# An antibody Fv against a Telluribacter DUF1801 protein

The binder covers a surface of helices and neighbouring loops on a DUF1801 domain-containing protein from Telluribacter. All structures and changes in binding described here are computed, and none has been measured.

Target: METTPYEYIEKQNPHVRGILFTMLGVIQTADEGISCRMNWGIPFFYFRGSSWCYLAFVKKWNCVEIGFTRGHLLPNNSGILLDRGRNTVRSIAFSSLQDFYSREEAVREVIQEALLLDISDTNYRPQIPR

Starting binder: VH: QVQLQESGAELVRPGASVKLSCKASGYTFTGLYINWVKQRPGQGLEWIGNIYLGDGDTNYNQKFKDKATLTVDKSSNTAYIQLSSPTSEDSAVYYCTRTVNDLMYWGQGTTLTVSA VL: DIQLTQSPALMSASPGEKVTMTCSASSSNGIIYWYQQKPRSSPKPWIYLISKLQSGVPARFSGSGSGTSYSLTISSMEAEDAATYYCQQVLDLPRTFGGGTKLELK

The two are predicted to dock like this:
Amino acid sequence: METTPYEYIEKQNPHVRGILFTMLGVIQTADEGISCRMNWGIPFFYFRGSSWCYLAFVKKWNCVEIGFTRGHLLPNNSGILLDRGRNTVRSIAFSSLQDFYSREEAVREVIQEALLLDISDTNYRPQIPR
Amino acid sequence: QVQLQESGAELVRPGASVKLSCKASGYTFTGLYINWVKQRPGQGLEWIGNIYLGDGDTNYNQKFKDKATLTVDKSSNTAYIQLSSPTSEDSAVYYCTRTVNDLMYWGQGTTLTVSA
Amino acid sequence: DIQLTQSPALMSASPGEKVTMTCSASSSNGIIYWYQQKPRSSPKPWIYLISKLQSGVPARFSGSGSGTSYSLTISSMEAEDAATYYCQQVLDLPRTFGGGTKLELK
């Protein structure tokens, strides 16, 4: 049975579910060419065939994360990207919707920068999770 | 500055093919899909489809796949919708829209009237 | 296709009244935008991501909902709020709109 991104989110507890749905919308509406489907058991986002980020509840850190598969190439000017000991993946962590609203501009800038990287390099195929 | 400018109102006879335009100004690297939306007088909004300005790739609402053909002229950043064999049911305002960084932009609309 | 059903199709409110209109989705696909349209004008983006107000939208407007049920609320009706309001789902293709709620000043 295939699980959809919506079904993945719906099975989470109400607090986590609210954060996940908000982030799904923020990522999905960043560009009309973005699509979302399950990969590796979590929602992955694609732009015209190439994956560039994912959305998950991360049990180890008890938070929702937007993970950027080429995150090491992002400038991290606002300091919101976490490496968590990973080579290429960087992520933004949210424990509440307030974590997003207080950093909304920075989060949206990172999403646009990551999408631009994907647009400029169509040969990249991310290796995740690490 | 991002703007969408549509062609002027059209009056056509039934069966006379018509082509409407939507010029996208304000260069961006993202937000290159142009959507087309139909609104008949006194009616709601219908999504017709969209087209990617970069290479002309399209998505159609199946309801309109035999009525509308979307094309693009990349050199002028202009999207087009061509309506085949217009009937009175095609009389409507046609809008183009695009999303750039979560902001949605709407053209001013082009009124198409198909005479009886 | 995701169908959106708006209710009521037509309603009236006096200045100062609270107004609530609804948008029901045929399946749980939870990202709804709202538009305001006045005669001879294009639809204007009004509320995005269910509850976020577009720039310039008065604070008396709010949006809420989840799953299949969403609403737009005006805490205190003003004459300028008379318009037709549309909801749109923005996750699935084809994009779909609700049939609209026409709000008139009583």

Binder residues are marked HC (heavy chain) or LC (light chain) and numbered sequentially along each chain. Unmarked residues belong to the target. Each variant is built on, and compared with, the baseline: the best design so far.

## Around Q28, E32 and R48

Q: Were the binder to carry HC N35K and LC L91H, how would it fare?

A: Likely far worse than the baseline, so both are dropped. HC N35, in CDR-H1, grazes E32, and LC L91, in CDR-L3, rests against Q28. The variant has no reliable pose, so its contacts cannot show which mutation is responsible.

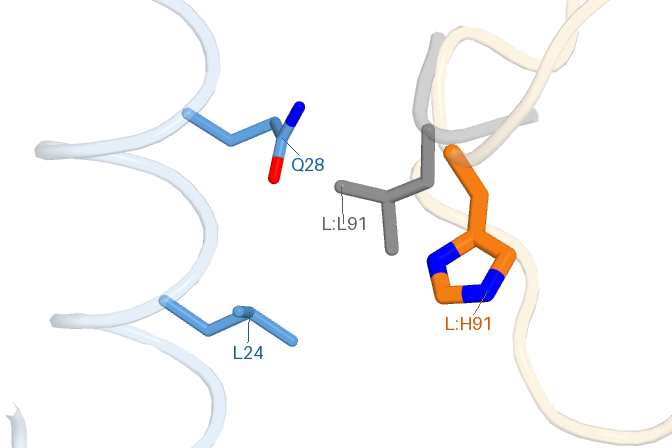
LC L91H near target L24 and Q28, overlaid on the baseline pose, with the old side chain gray, the new one orange and target residues blue. Only one of the repeated predictions is pictured each time, with dashes for its possible hydrogen bonds; the text follows the consensus of the predictions, so the two can differ.

Q: Do HC N35H and HC Y52W help or hurt?

A: They are predicted to hurt badly and are discarded. HC Y52, in CDR-H2, lies against R48 in the baseline, but the variant cannot be placed with confidence. Both mutations add bulk, so crowding is one possible cause.

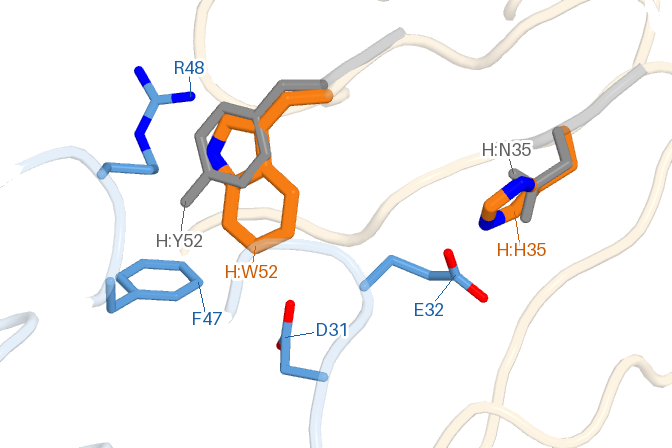
HC Y52W and HC N35H, overlaid on the baseline pose, with target D31, E32, F47 and R48.

## The Y6 edge and the charged loops

Q: Does LC G30T strengthen the binder's hold?

A: No, predicted binding stays roughly where it was, and the glycine remains. This CDR-L1 position only brushes Y6, and threonine finds no lasting partner.

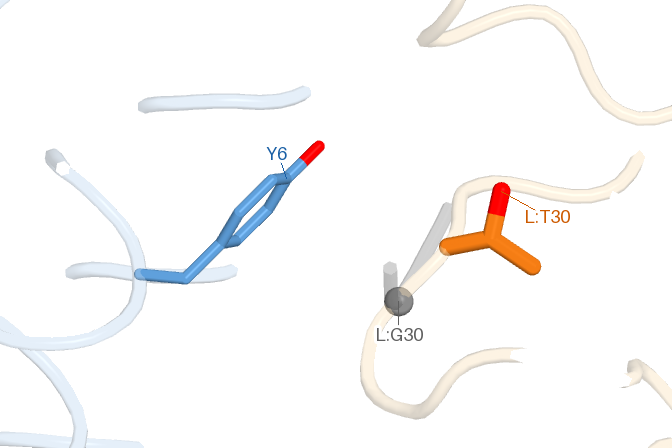
LC G30T beside target Y6.

Q: What consequence do HC D57E and HC T99R have?

A: Predicted binding becomes stronger, and this variant becomes the baseline. In CDR-H2, HC D57 hardly reaches R48, whereas the longer glutamate forms a salt bridge with it. In CDR-H3, HC T99 hydrogen-bonds to E32. Arginine makes a salt bridge there, packs against T29 and E32, and hydrogen-bonds to the T29 backbone. Both mutations bring an opposite charge within reach, so either or both may supply the gain.

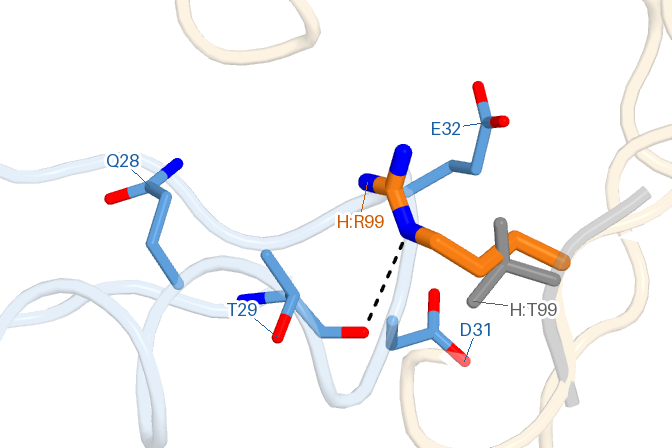
HC T99R among target Q28, T29, D31 and E32.

Q: Would HC Y52H and HC D102P disrupt binding?

A: Yes, binding is predicted to weaken, and neither is kept. The smaller HC H52 loses most of its contact with R48. In CDR-H3, HC D102 has a salt bridge to R108 and a backbone hydrogen bond with T29, while proline, lacking both charge and a backbone NH, keeps neither. The hydrogen bonds from HC Y33 to R48 and HC N101 to Q112 also go. Either mutation could be costly.

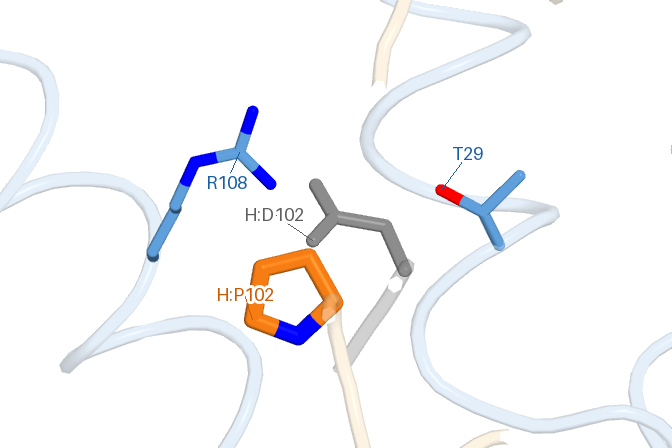
HC D102P with target T29 and R108.

Q: How would a binder with LC N29L and LC G30D compare?

A: Likely worse, so the baseline stands. In CDR-L1, position 29 trades packing against Y6 for a backbone hydrogen bond to it, and LC D30 settles against Y6 and L24. Elsewhere, HC R99 gains a backbone hydrogen bond to E32 and HC N101 stops packing against Q112. These mixed changes offer no clear explanation.

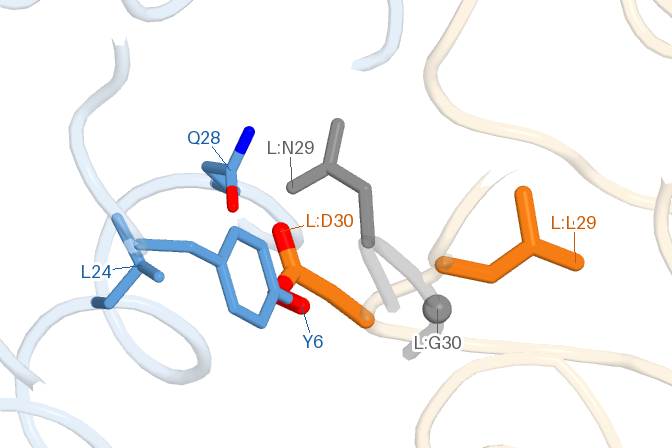
LC G30D and LC N29L near target Y6, L24 and Q28.

## CDR-L2 and CDR-H3

Q: Do HC V100L and LC K52F help or hurt?

A: They are predicted to help, and both enter the baseline. LC K52, in CDR-L2, forms a salt bridge with E104 but sits near the like-charged R108. Phenylalanine gives up both and packs against T22 and Y101, a trade that plausibly pays. HC Y33 and HC Y52 also gain contact with F47, although HC R99 loses its hydrogen bond to T29. HC position 100 has no steady target contact with either side chain, but could act indirectly.

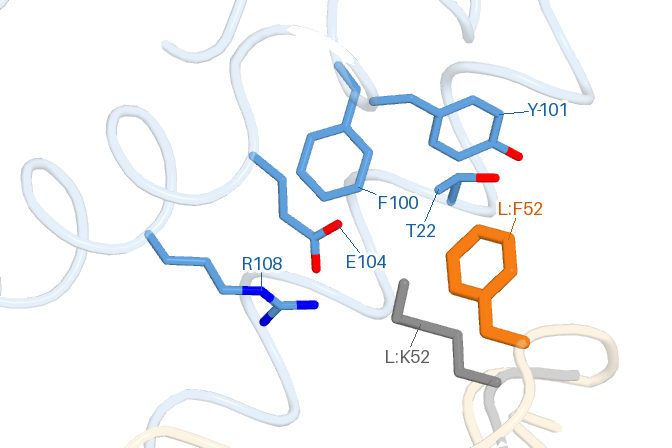
LC K52F with target T22, F100, Y101, E104 and R108.

Q: Do HC R99T and HC L100V strengthen binding?

A: No, predicted binding gets weaker, so HC R99 and HC L100 stay. Returning to threonine removes the salt bridge to E32 and the packing against T29 and D31, leaving only glancing contact. HC position 100 again has no steady partner. This points toward the arginine, though the paired change does not isolate it.

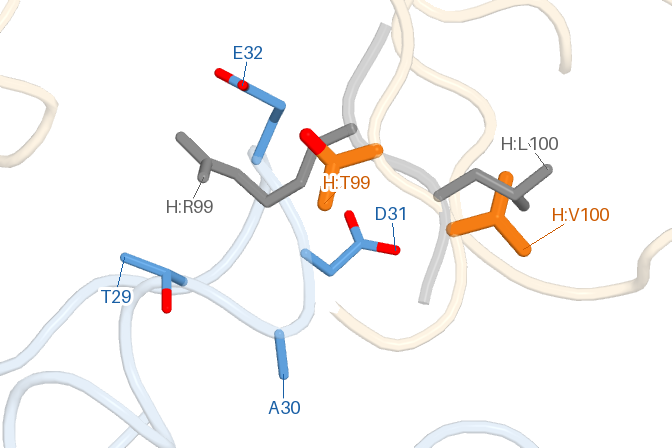
HC R99T and HC L100V near target T29, A30, D31 and E32.

## CDR-H1 and the light-chain flank

Q: What do HC T28F and LC N29I do to binding?

A: Predicted binding is essentially unchanged, and neither is adopted. HC position 28, in CDR-H1, has no steady target contact before or after, and LC position 29 loses a faint touch on Y6. The added hydrophobic groups apparently find nothing to pack against.

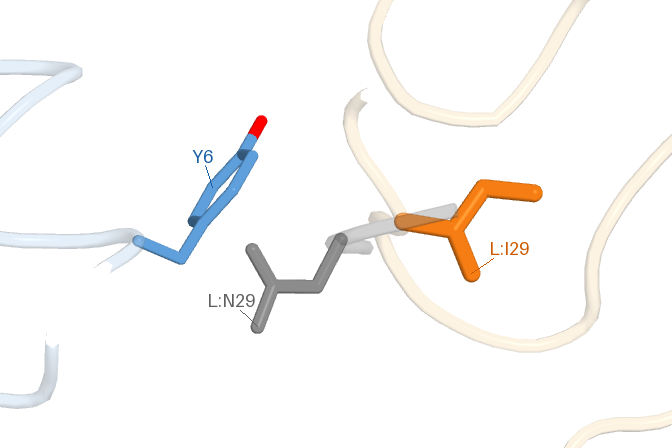
LC N29I beside target Y6.

Q: Would HC Y33L and HC R99S disrupt binding?

A: Yes, severely in the prediction, and both are rejected. HC Y33, in CDR-H1, spreads across E32, G33, F47 and R48 and hydrogen-bonds to R48, while HC R99 pairs with E32. No dependable pose emerges for the variant. Leucine lacks the ring and hydroxyl, and serine the reach and charge, so both may contribute.

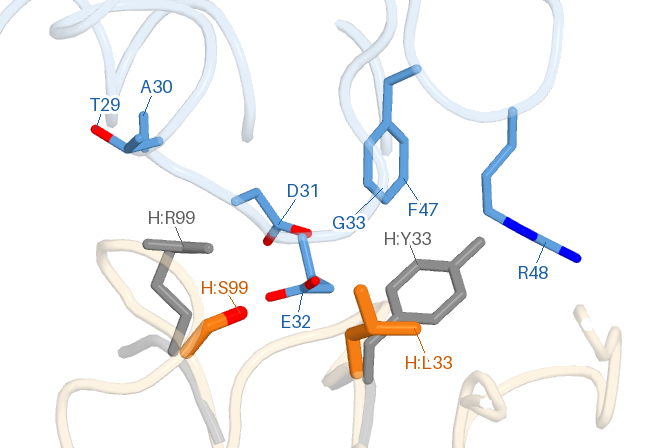
HC Y33L and HC R99S, overlaid on the baseline pose, with target T29, A30, D31, E32, G33, F47 and R48.

Q: Were the binder to carry LC N29V and LC L49Y, how would it fare?

A: Likely worse, leaving the baseline in place. LC position 29 skims Y6 either way. LC L49, in CDR-L2, covers G25, V26 and T29. Tyrosine keeps these, reaches R108, and hydrogen-bonds to T29 and R108. However, HC T30 loses its hydrogen bond to Q112, HC Y33 leaves F47, and HC R99 leaves D31. The larger ring may shift the heavy chain, but its effect is not tested alone.

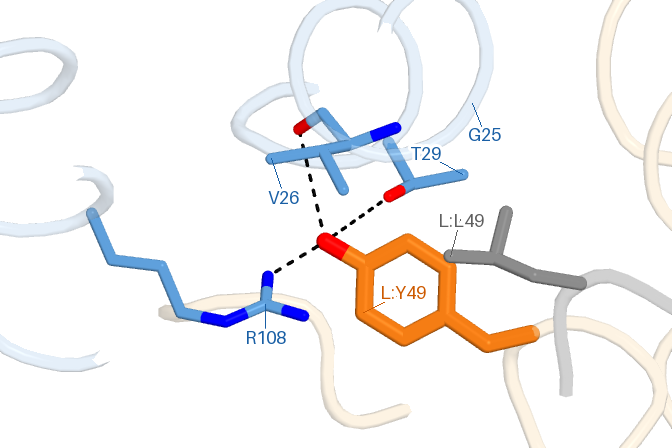
LC L49Y with target G25, V26, T29 and R108.

## The T29 helix and R108

Q: Does HC D102S help or hurt?

A: It is predicted to help greatly and joins the baseline. Aspartate packs against R108 and forms a salt bridge with it. Serine instead hydrogen-bonds to both T29 and R108, and its backbone bonds with that of T29. Nearby, HC N101 gains a backbone hydrogen bond with A30, and HC N35 hydrogen-bonds to E32. A small, neutral hydroxyl probably lets the loop seat better, outweighing the lost charge pair.

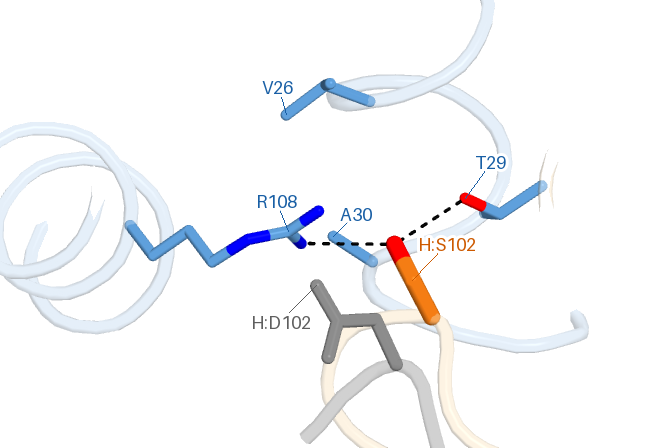
HC D102S with target V26, T29, A30 and R108.

Q: Does LC I31F tighten the binder's grip?

A: No, predicted binding holds about level, so isoleucine stays. In CDR-L1, it lightly touches G25 and T29, whereas phenylalanine packs against F21, L24 and G25. The contacts do not explain why this extra packing brings no benefit.

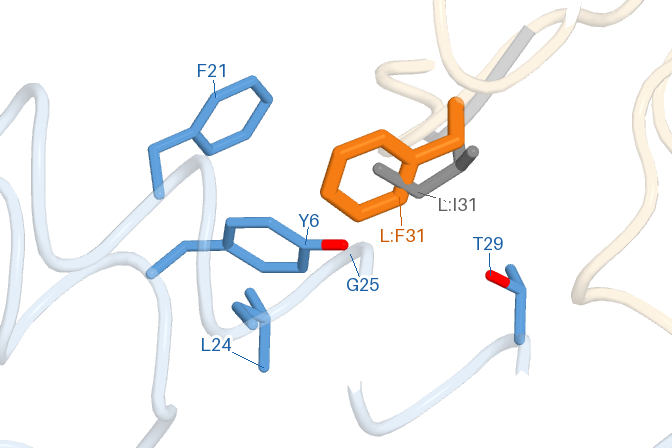
LC I31F with target Y6, F21, L24, G25 and T29.

Q: What consequence does LC G30D have on its own?

A: Essentially none is predicted, and it is not carried forward. Glycine grazes Y6, and aspartate makes no lasting contact. The earlier loss alongside LC N29L may therefore reflect that leucine or the combination, although the baseline has since changed.

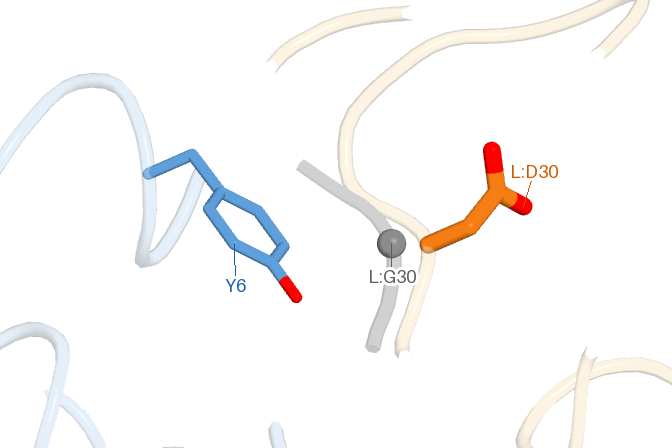
LC G30D beside target Y6.

Q: Would HC S102K disrupt binding?

A: Yes, predicted binding weakens, and serine is retained. Lysine reaches E104 for a salt bridge, but presses its positive charge close to R108 and gives up serine's hydrogen bonds. HC N101 also loses its backbone bonds with A30 and R108. Repulsion and bulk probably unsettle the loop.

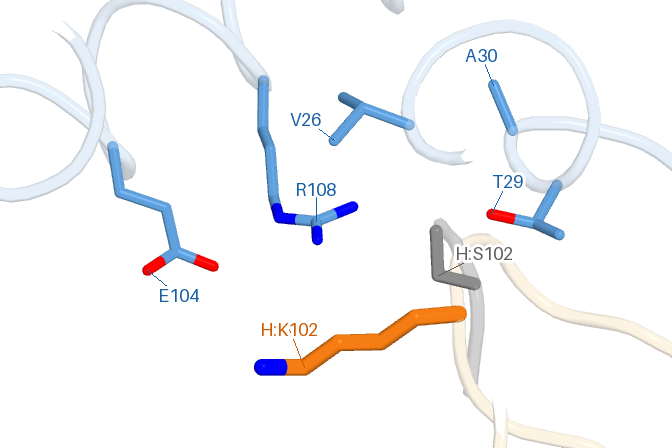
HC S102K with target V26, T29, A30, E104 and R108.

## What this surface asks of a binder

The best design carries HC D57E, HC T99R, HC V100L, HC D102S and LC K52F, and is predicted to bind far better than the starting Fv.

Final binder: VH: QVQLQESGAELVRPGASVKLSCKASGYTFTGLYINWVKQRPGQGLEWIGNIYLGDGETNYNQKFKDKATLTVDKSSNTAYIQLSSPTSEDSAVYYCTRRLNSLMYWGQGTTLTVSA VL: DIQLTQSPALMSASPGEKVTMTCSASSSNGIIYWYQQKPRSSPKPWIYLISFLQSGVPARFSGSGSGTSYSLTISSMEAEDAATYYCQQVLDLPRTFGGGTKLELK

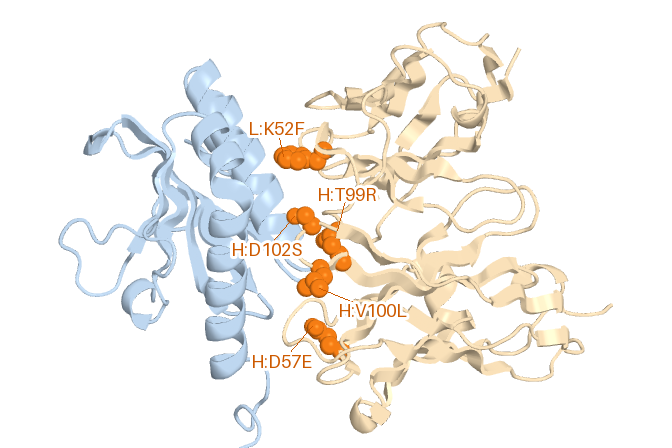
The final complex, with the target pale blue, the binder pale orange and the side chains that differ from the start as orange spheres.

The predictions favor complementary charges at the target's loops: HC R99 and LC R95 against E32, and HC D55 and HC E57 against R48. Aromatic HC Y33 and HC Y52 cover F47 and R48, while HC N35 hydrogen-bonds to E32.

On the helices, the clearest preference is for a small, neutral hydrogen-bonding side chain at HC position 102, between T29 and R108, where serine beats both aspartate and lysine. Beside it, HC N101 bonds through its backbone to A30 and R108. Hydrophobic packing completes the interface, with LC L49 on G25, V26 and T29, LC F52 on Y101, LC L91 on Q28, and HC F29 on L116.

The predictions discourage positive charge beside R108. From paired mutations only, they also caution against enlarging HC N35 or LC L49, replacing HC Y33 or HC Y52, and shortening HC R99. None of the mutations tried at LC positions 29 to 31 yields a better variant, and added contacts alone do not guarantee stronger predicted binding.